Designing a nanobody against a Pseudomonas TetR family domain

A lone tryptophan, the only one in the target sequence, sits at a helical site lined with leucines, phenylalanines and a few acidic residues. The target is a TetR family transcriptional regulator C-terminal domain-containing protein from an unclassified Pseudomonas, and the sequence may be just one domain of it. The binder is a 114-residue nanobody.

Target: MRHDDVRNTLVDILAEWALPFAQLVREGVASGEFRAGLDPDATARFLINALQGSVLRGKVDRTTEPFDDFLALAATLLRADA

Starting nanobody: QVQLVESGGGLVQVGGSLRLSCVVSGSSFLLSLIGWYRQAPGKRREMVADIFVFGLTAYAGSVKGRFTISRDNAKKTSYLQMNNVKPEDTGVYYCRLKDANVYWGQGTQVTVSS

The predicted pose of the binder on its target:
């Protein structure tokens, strides 16, 4: 597989998820499920990177632990204050 | 509190179809992993299907091509469409929600009759 083909595939995957994640953050803030004041685009970029890294690491290590960590930490990041 | 309520179980003939529903309340449904598990008499509870954001799904090999998991974020509801059911699909089906914690519903009985 050529280097350019791998890079282009990664760019397409990241672009495909970026907009839906930002919309998910906006939806959560509007509904009160996520804390107010989150920057949707920055938060989405972080969540995408963390999710993809967690899935990749889990496949390499044959464990769900990185994904479980992602879920727990993302919940803490997004959770509306009590 | 987080609550999961399953419905849609019942008696279905071999080869038939049934749709299960799980309504979730009291959680941040949007970024949660939602799943369906089942337990037959004398067996351990096993994963049937999981769904995450944006249609990311996983299925047990025994149900691939026959069952479809879906979610409706506006209704905070997950569905399990069971097609071409077999006797081995008989059991109690549980909805599972995972975020920082794991939550289970009460279960709904599915019985496949010949």
């Amino acid at each position: 597989m050529r280097h350019d083909d791998v890079r282009n595939t990664l760019v397409d995957i990241l672009a495909e998820w970026a907009l839906p994640f930002a919309q998910l953050v906006r939806e959560g803030v509007a509904s009160g499920e996520f804390r107010a004041g989150l920057d949707p685009d920055a938060t989405a970029r972080f969540l995408i990177n963390a999710l993809q890294g967690s899935v990749l690491r889990g496949k390499v290590d044959r464990t769900t632990e990185p994904f479980d960590d992602f879920l727990a930490l993302a919940a803490t990041l997004l959770r509306a204050d009590a | 509190q987080v609550q999961l309520v399953e419905s849609g179980g019942g008696l279905v003939q071999v080869g038939g179809s049934l749709r299960l529903s799980c309504v979730v309340s009291g959680s941040s449904f949007l970024l949660s992993l939602i799943g369906w598990y089942r337990q037959a008499p004398g067996k351990r509870r096993e994963m049937v299907a999981d769904i995450f954001v944006f249609g990311l799904t996983a299925y047990a090999g025994s149900v691939k091509g026959r069952f479809t998991i879906s979610r409706d974020n506006a209704k905070k509801t997950s569905y399990l469409q069971m097609n071409n059911v077999k006797p081995e699909d008989t059991g109690v089906y549980y909805c599972r929600l995972k975020d920082a914690n794991v939550y289970w519903g009460q279960g709904t009985q599915v019985t496949v009759s010949s």

All structures and binding effects here come from computer prediction, not from laboratory measurement. Numbering is sequential along each chain rather than by an antibody scheme. Mutations are always in the binder, and each mutant is compared with the parent, the best design up to that point.

Problem: What happens when CDR2 receives F52S and L56E?

Solution: The pair is predicted to destabilize the complex greatly. In the parent, binder Phe52 lies against target Leu51, Phe67, Phe70 and Leu71, and binder Leu56 against target Trp17. The mutant cannot be placed reliably. A small polar group and a charge probably suit this oily surface poorly, though their effects cannot be separated.

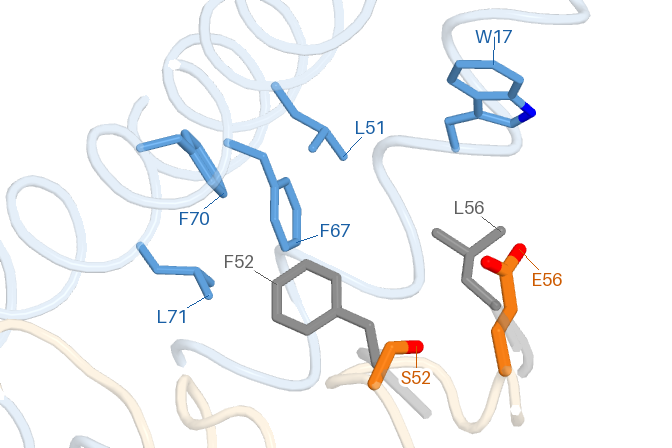
F52S and L56E near target Trp17, Leu51 and Phe67, with old side chains gray, new ones orange and target residues blue. Here and below, any dashes link polar atoms that lie close in one sampled model; the text goes by what most predictions agree on, which may be fewer bonds.

Problem: How does F52M fare on its own?

Solution: It is computed to be unfavorable, and no dependable binding arrangement emerges. Methionine is hydrophobic but slender and flexible, so the target's leucine and phenylalanine cluster may need the shape of a rigid ring as well.

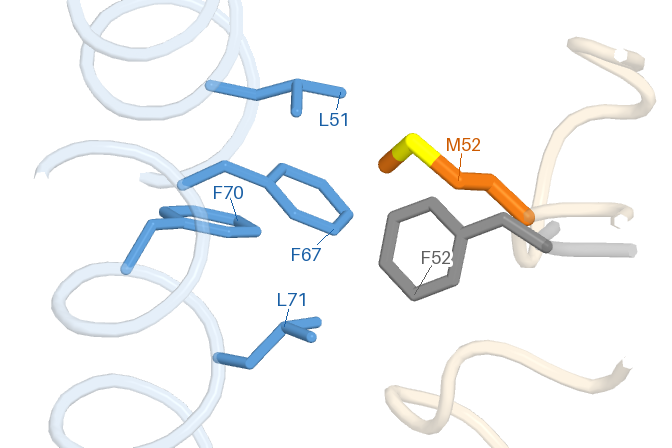
F52M beside target Leu51, Phe67, Phe70 and Leu71.

Problem: What follows from L30Y in CDR1 with F54R in CDR2?

Solution: The computed effect is strongly unfavorable. Binder Leu30 normally nestles among target Leu24, Glu27, Glu33 and Phe34, while binder Phe54 covers target Pro20 and Phe21. The mutant's position is uncertain. Tyrosine could crowd the first site, or arginine could bury a charge at the second.

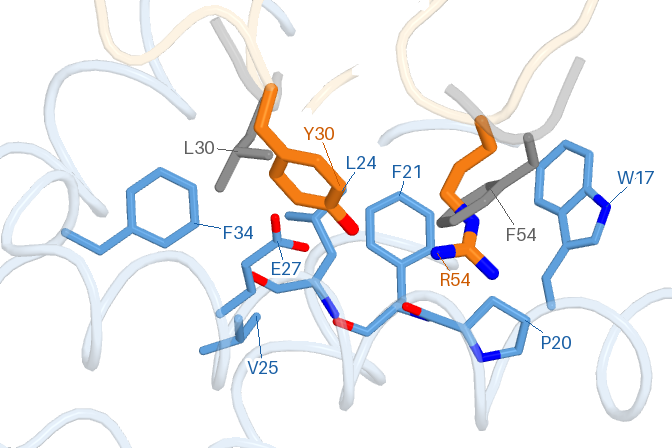
L30Y and F54R, overlaid on the parent's pose, near target Pro20, Phe21, Leu24 and Phe34.

Problem: What do the adjacent CDR1 mutations S28Y and F29N do?

Solution: They are predicted to destabilize the complex severely. Binder Ser28 only grazes target Glu33, but the backbone of binder Phe29 hydrogen-bonds to it. No trustworthy pose results, perhaps because the new side chains reshape the loop presenting that backbone.

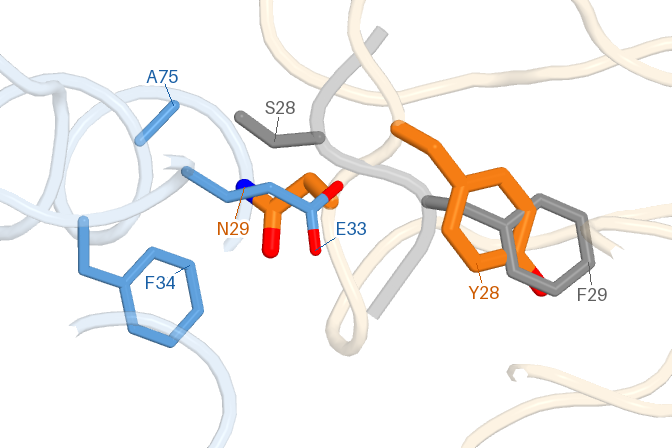
S28Y and F29N, overlaid on the parent's pose, near target Glu33 and Phe34.

Problem: How does F29P in CDR1 combine with K98S in CDR3?

Solution: This mutant is computed to be highly unfavorable and has no well-defined placement. Proline lacks a backbone NH and restricts the loop, which could break the hydrogen bond to target Glu33. Serine cannot reproduce binder Lys98's salt bridge to target Asp68 and is probably too short to reach target Leu71. Either loss could matter.

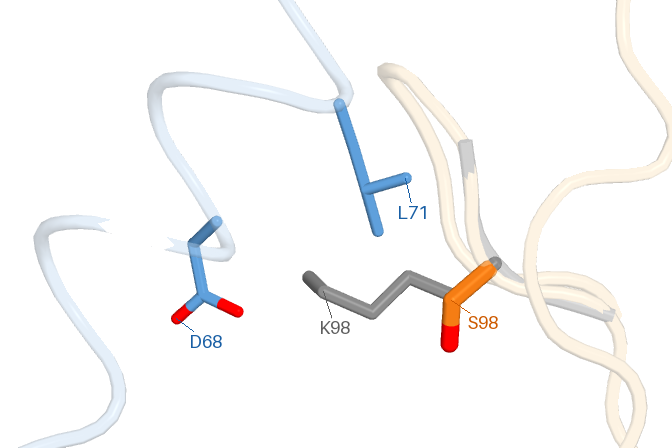
K98S, overlaid on the parent's pose, near target Asp68 and Leu71.

Problem: What is the effect of L30H with K98N?

Solution: A large destabilization is predicted, with no credible docking. Histidine brings a polar ring to where binder Leu30 meets target Leu24 and Phe34, and asparagine removes the positive charge facing target Asp68. Both are plausible causes.

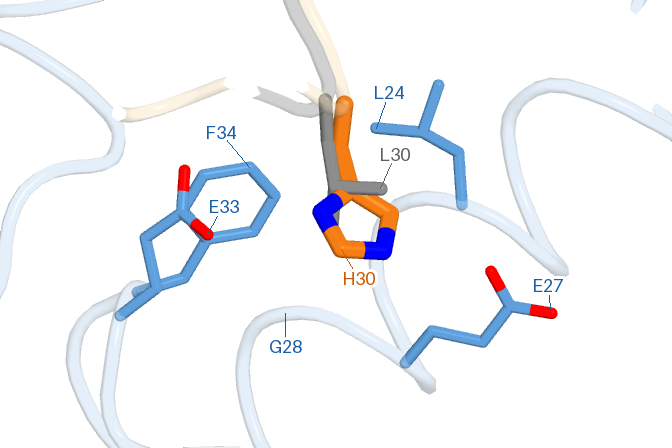
L30H among target Leu24, Glu27, Glu33 and Phe34.

Problem: What does S28P alone do in CDR1?

Solution: It is computed to be about neutral, so the starting design remains the parent. Proline rests against target Glu33 more fully than serine does, but the added contact brings no clear benefit.

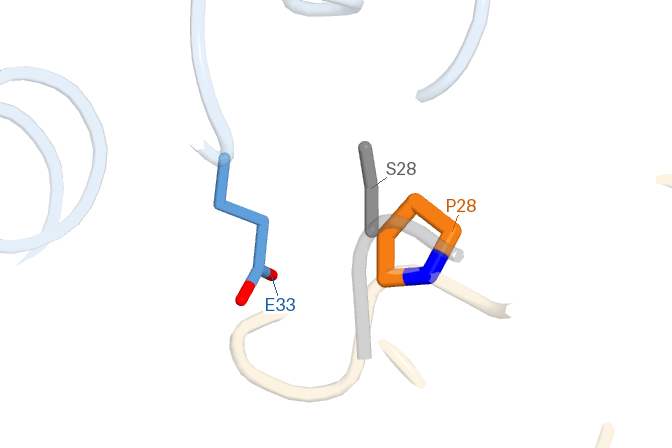
S28P next to target Glu33.

Problem: What comes of F54M in CDR2 with N101D in CDR3?

Solution: The pair is predicted to stabilize the complex, and this mutant becomes the parent. Binder Met54 keeps phenylalanine's contacts with target Pro20 and Phe21 and also reaches target Trp17, perhaps because a flexible chain follows the helix surface better. Binder position 101 has no lasting target contact before or after, but neither mutation is tested alone, so the credit stays shared.

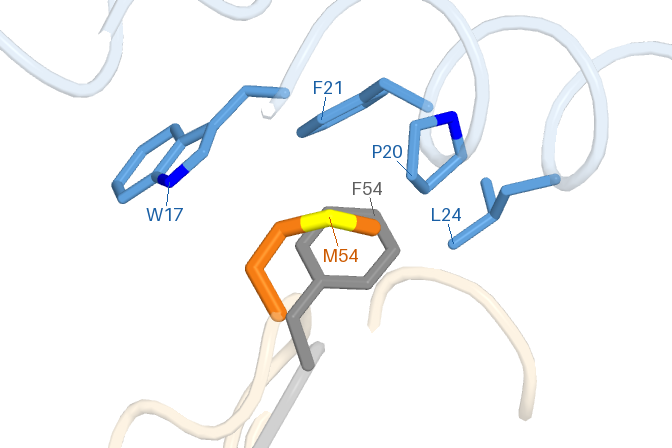
F54M beside target Trp17, Pro20, Phe21 and Leu24.

Problem: How does the new parent respond to L33T in CDR1?

Solution: The mutation is computed to be very unfavorable. Binder Leu33 leans on target Phe67, whereas the threonine mutant finds no convincing pose. A shorter, more polar side chain may leave that ring poorly covered.

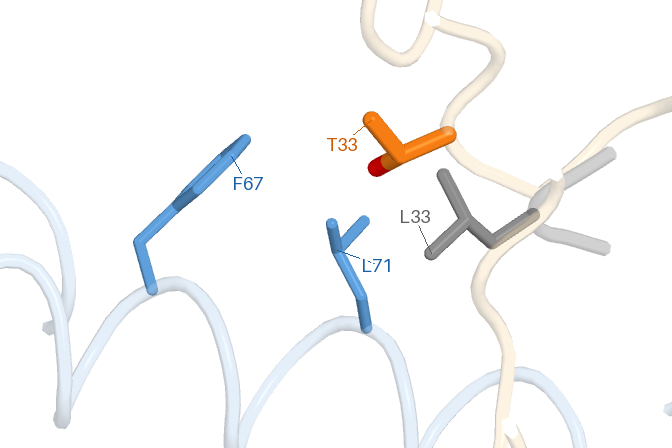
L33T near target Phe67 and Leu71.

Problem: What results from S28E and F29L in CDR1?

Solution: Together they are predicted to destabilize the complex sharply, leaving the binder's placement unresolved. The new glutamate could repel target Glu33, and replacing binder Phe29 could disturb the backbone hydrogen bond to that same residue.

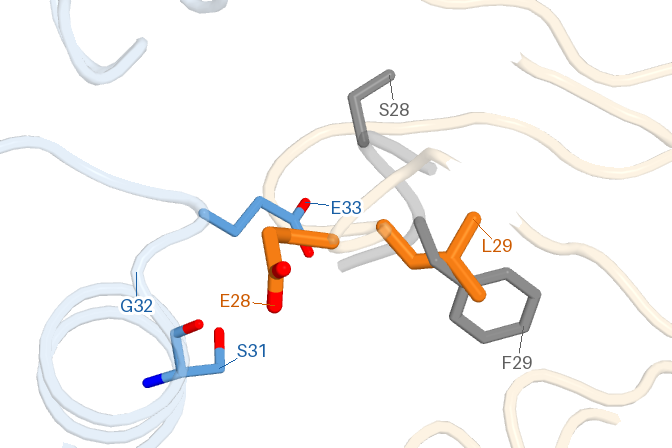
S28E and F29L, overlaid on the parent's pose, near target Ser31, Gly32 and Glu33.

Problem: What does D99V do in CDR3?

Solution: It is computed to be favorable and is carried into the parent. The aspartate brushes target Leu71 and Ala72, and valine brushes only Leu71, so direct contact does not explain the gain. Removing a charge beside nonpolar residues may help. Elsewhere, binder Ser28 settles against target Glu33 and binder Met54 reaches target Leu24, while binder Phe52 loses target Phe70.

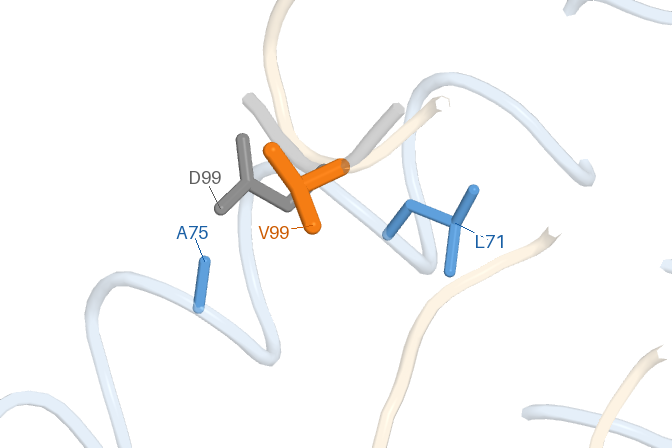
D99V near target Leu71 and Ala75.

Problem: What happens with L33F in CDR1?

Solution: A strongly unfavorable effect is computed. Binder Leu33 touches target Phe67 only lightly in this parent, yet the larger ring yields no reliable complex. Since threonine also fares badly, the position seems to need leucine's size and shape, possibly to support the nanobody's own loops.

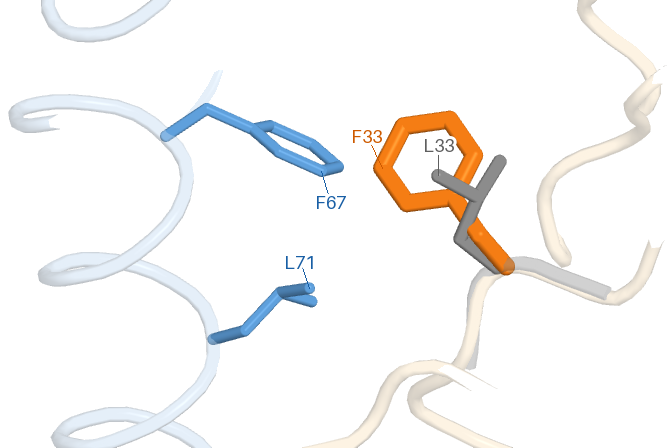
L33F, overlaid on the parent's pose, near target Phe67 and Leu71.

Problem: How does the single CDR1 mutation F29M turn out?

Solution: It is predicted to destabilize the complex greatly. Binder Met29 holds no persistent target contact, and the backbone hydrogen bonds that this parent makes from positions 29 and 30 to target Glu33 both disappear. Binder Leu31 gains contact with target Ala74, without making up the loss. The phenylalanine ring probably helps hold the loop in its bonding shape.

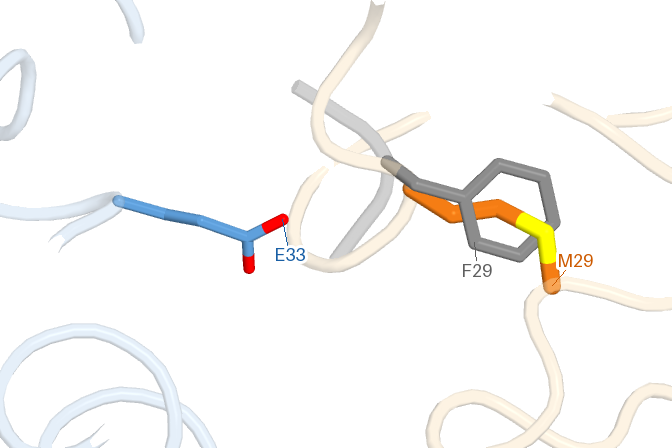
F29M near target Glu33.

Problem: What is the effect of F52W in CDR2?

Solution: Tryptophan is computed to be highly unfavorable. Binder Phe52 fits against target Leu51, Phe67 and Leu71, but the mutant cannot be positioned with confidence. The double ring may be too large, so aromatic character alone seems insufficient.

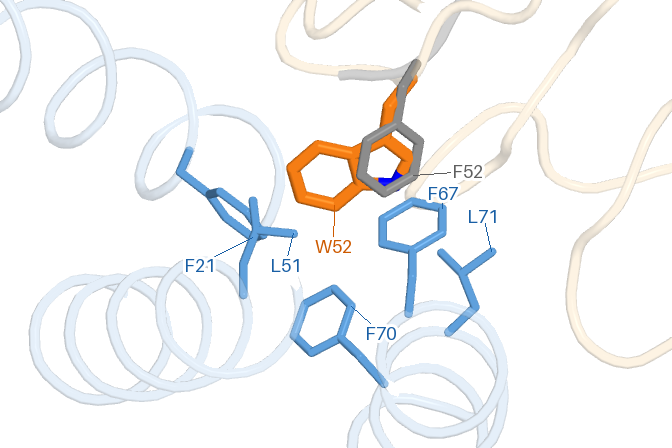
F52W among target Phe21, Leu51, Phe67, Phe70 and Leu71.

Problem: What do V53L and M54P do together in CDR2?

Solution: The prediction is that they destabilize the complex. Binder Leu53 keeps valine's contact with target Phe21 but loses Leu24. Binder Pro54 merely skims target Pro20, giving up Trp17, Phe21 and Leu24. Both CDR1 backbone bonds to target Glu33 vanish, as does binder Ala100's contact with target Ala72. Binder Phe52 gains target Phe21 and Phe70, and binder Leu31 gains target Ala74, suggesting a shift into a poorer overall fit.

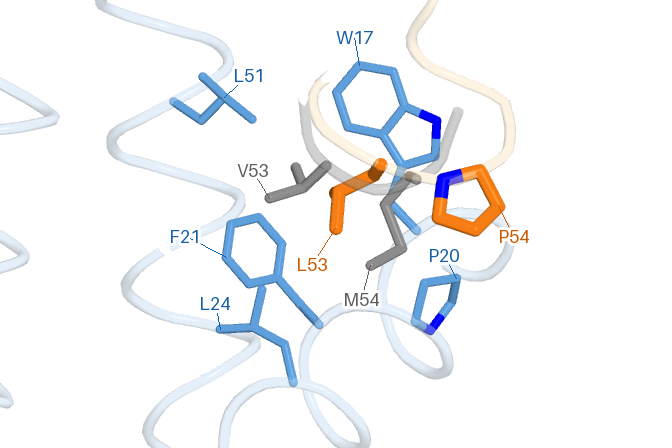
V53L and M54P near target Trp17, Pro20, Phe21 and Leu24.

Problem: How does L30I in CDR1 fare with V99F in CDR3?

Solution: The combination is computed to be very unfavorable, and its pose is indeterminate. Isoleucine branches closer to the backbone, which could upset binder Leu30's fit against target Leu24 and Phe34 and its bond to target Glu33. Alternatively, phenylalanine may crowd target Leu71, which valine just reaches.

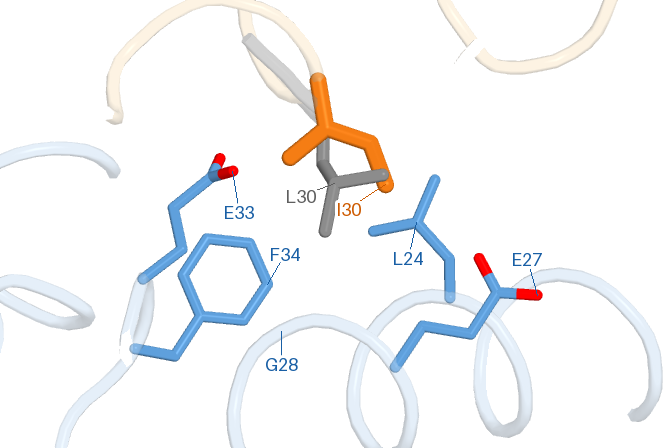
L30I, overlaid on the parent's pose, among target Leu24, Glu27, Glu33 and Phe34.

Problem: What follows from S28P in CDR1 with A58S in CDR2?

Solution: These mutations are predicted to stabilize the complex, and both join the parent. Binder position 28 contacts target Glu33 before and after, and position 58 has no consistent target contact, so the contacts offer no explanation. Proline might stiffen CDR1, but it is about neutral alone in the starting design, so the gain could involve A58S or the changed background.

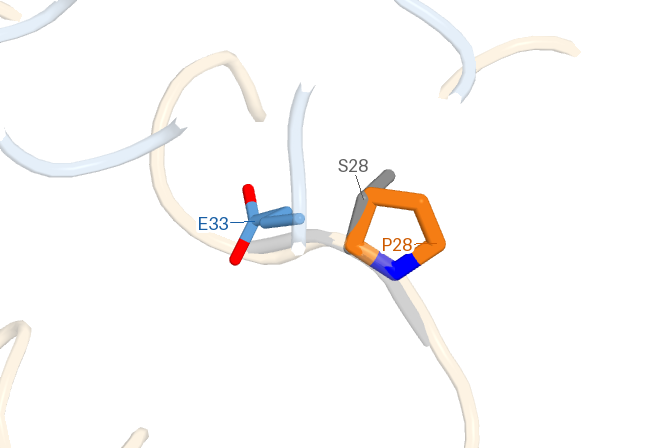
S28P beside target Glu33.

Problem: What happens with L30F in CDR1 and F52I in CDR2?

Solution: A large destabilization is predicted, with no reliable arrangement of the two chains. A ring replaces the leucine beside target Leu24 and Phe34, while a branched chain replaces the ring beside target Leu51, Phe67 and Leu71. Both stay hydrophobic, which points to shape as the likely problem at one site or both.

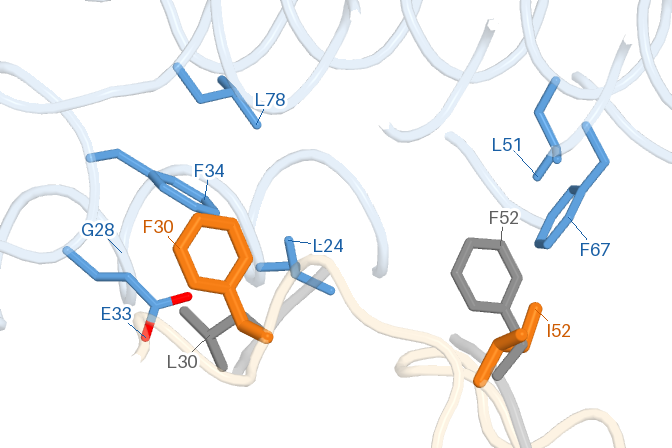
L30F and F52I near target Leu24, Phe34, Leu51 and Phe67.

The best design overall carries S28P, F54M, A58S, D99V and N101D. It is computed to be far more favorable than the start, with moderate confidence in its predicted interface.

Final nanobody: QVQLVESGGGLVQVGGSLRLSCVVSGSPFLLSLIGWYRQAPGKRREMVADIFVMGLTSYAGSVKGRFTISRDNAKKTSYLQMNNVKPEDTGVYYCRLKVADVYWGQGTQVTVSS

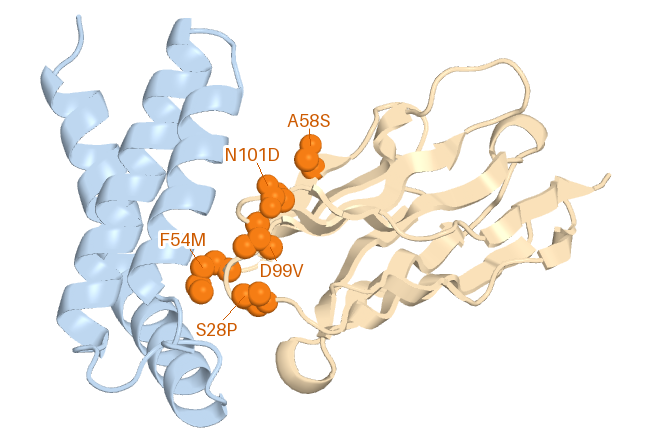
The final complex, with the target pale blue, the binder pale orange and side chains that differ from the start as orange spheres.

The predictions favor closely fitted hydrophobic side chains against this target's helices. In CDR2, they favor Phe52 against target Leu51, Phe67 and Leu71, with Val53, flexible Met54 and Leu56 covering the stretch from target Trp17 to Leu24. In CDR1, they favor Leu30 against target Leu24 and Phe34, Leu33 against target Phe67, and Phe29 apparently supporting backbone hydrogen bonds to target Glu33. Binder Leu31, never varied, meets target Phe21 and Phe70. In CDR3, they favor valine over aspartate at position 99, and keeping Lys98 beside target Asp68 and Leu71, although its starting salt bridge is not seen in the final model and it is never mutated alone.

The predictions disfavor replacing binder Phe29, Leu33 or Phe52, even with other hydrophobic residues. With less certainty, since these mutations come in pairs, they also disfavor replacing binder Leu30, putting a charge at position 54 or 56, and placing proline at position 29 or 54.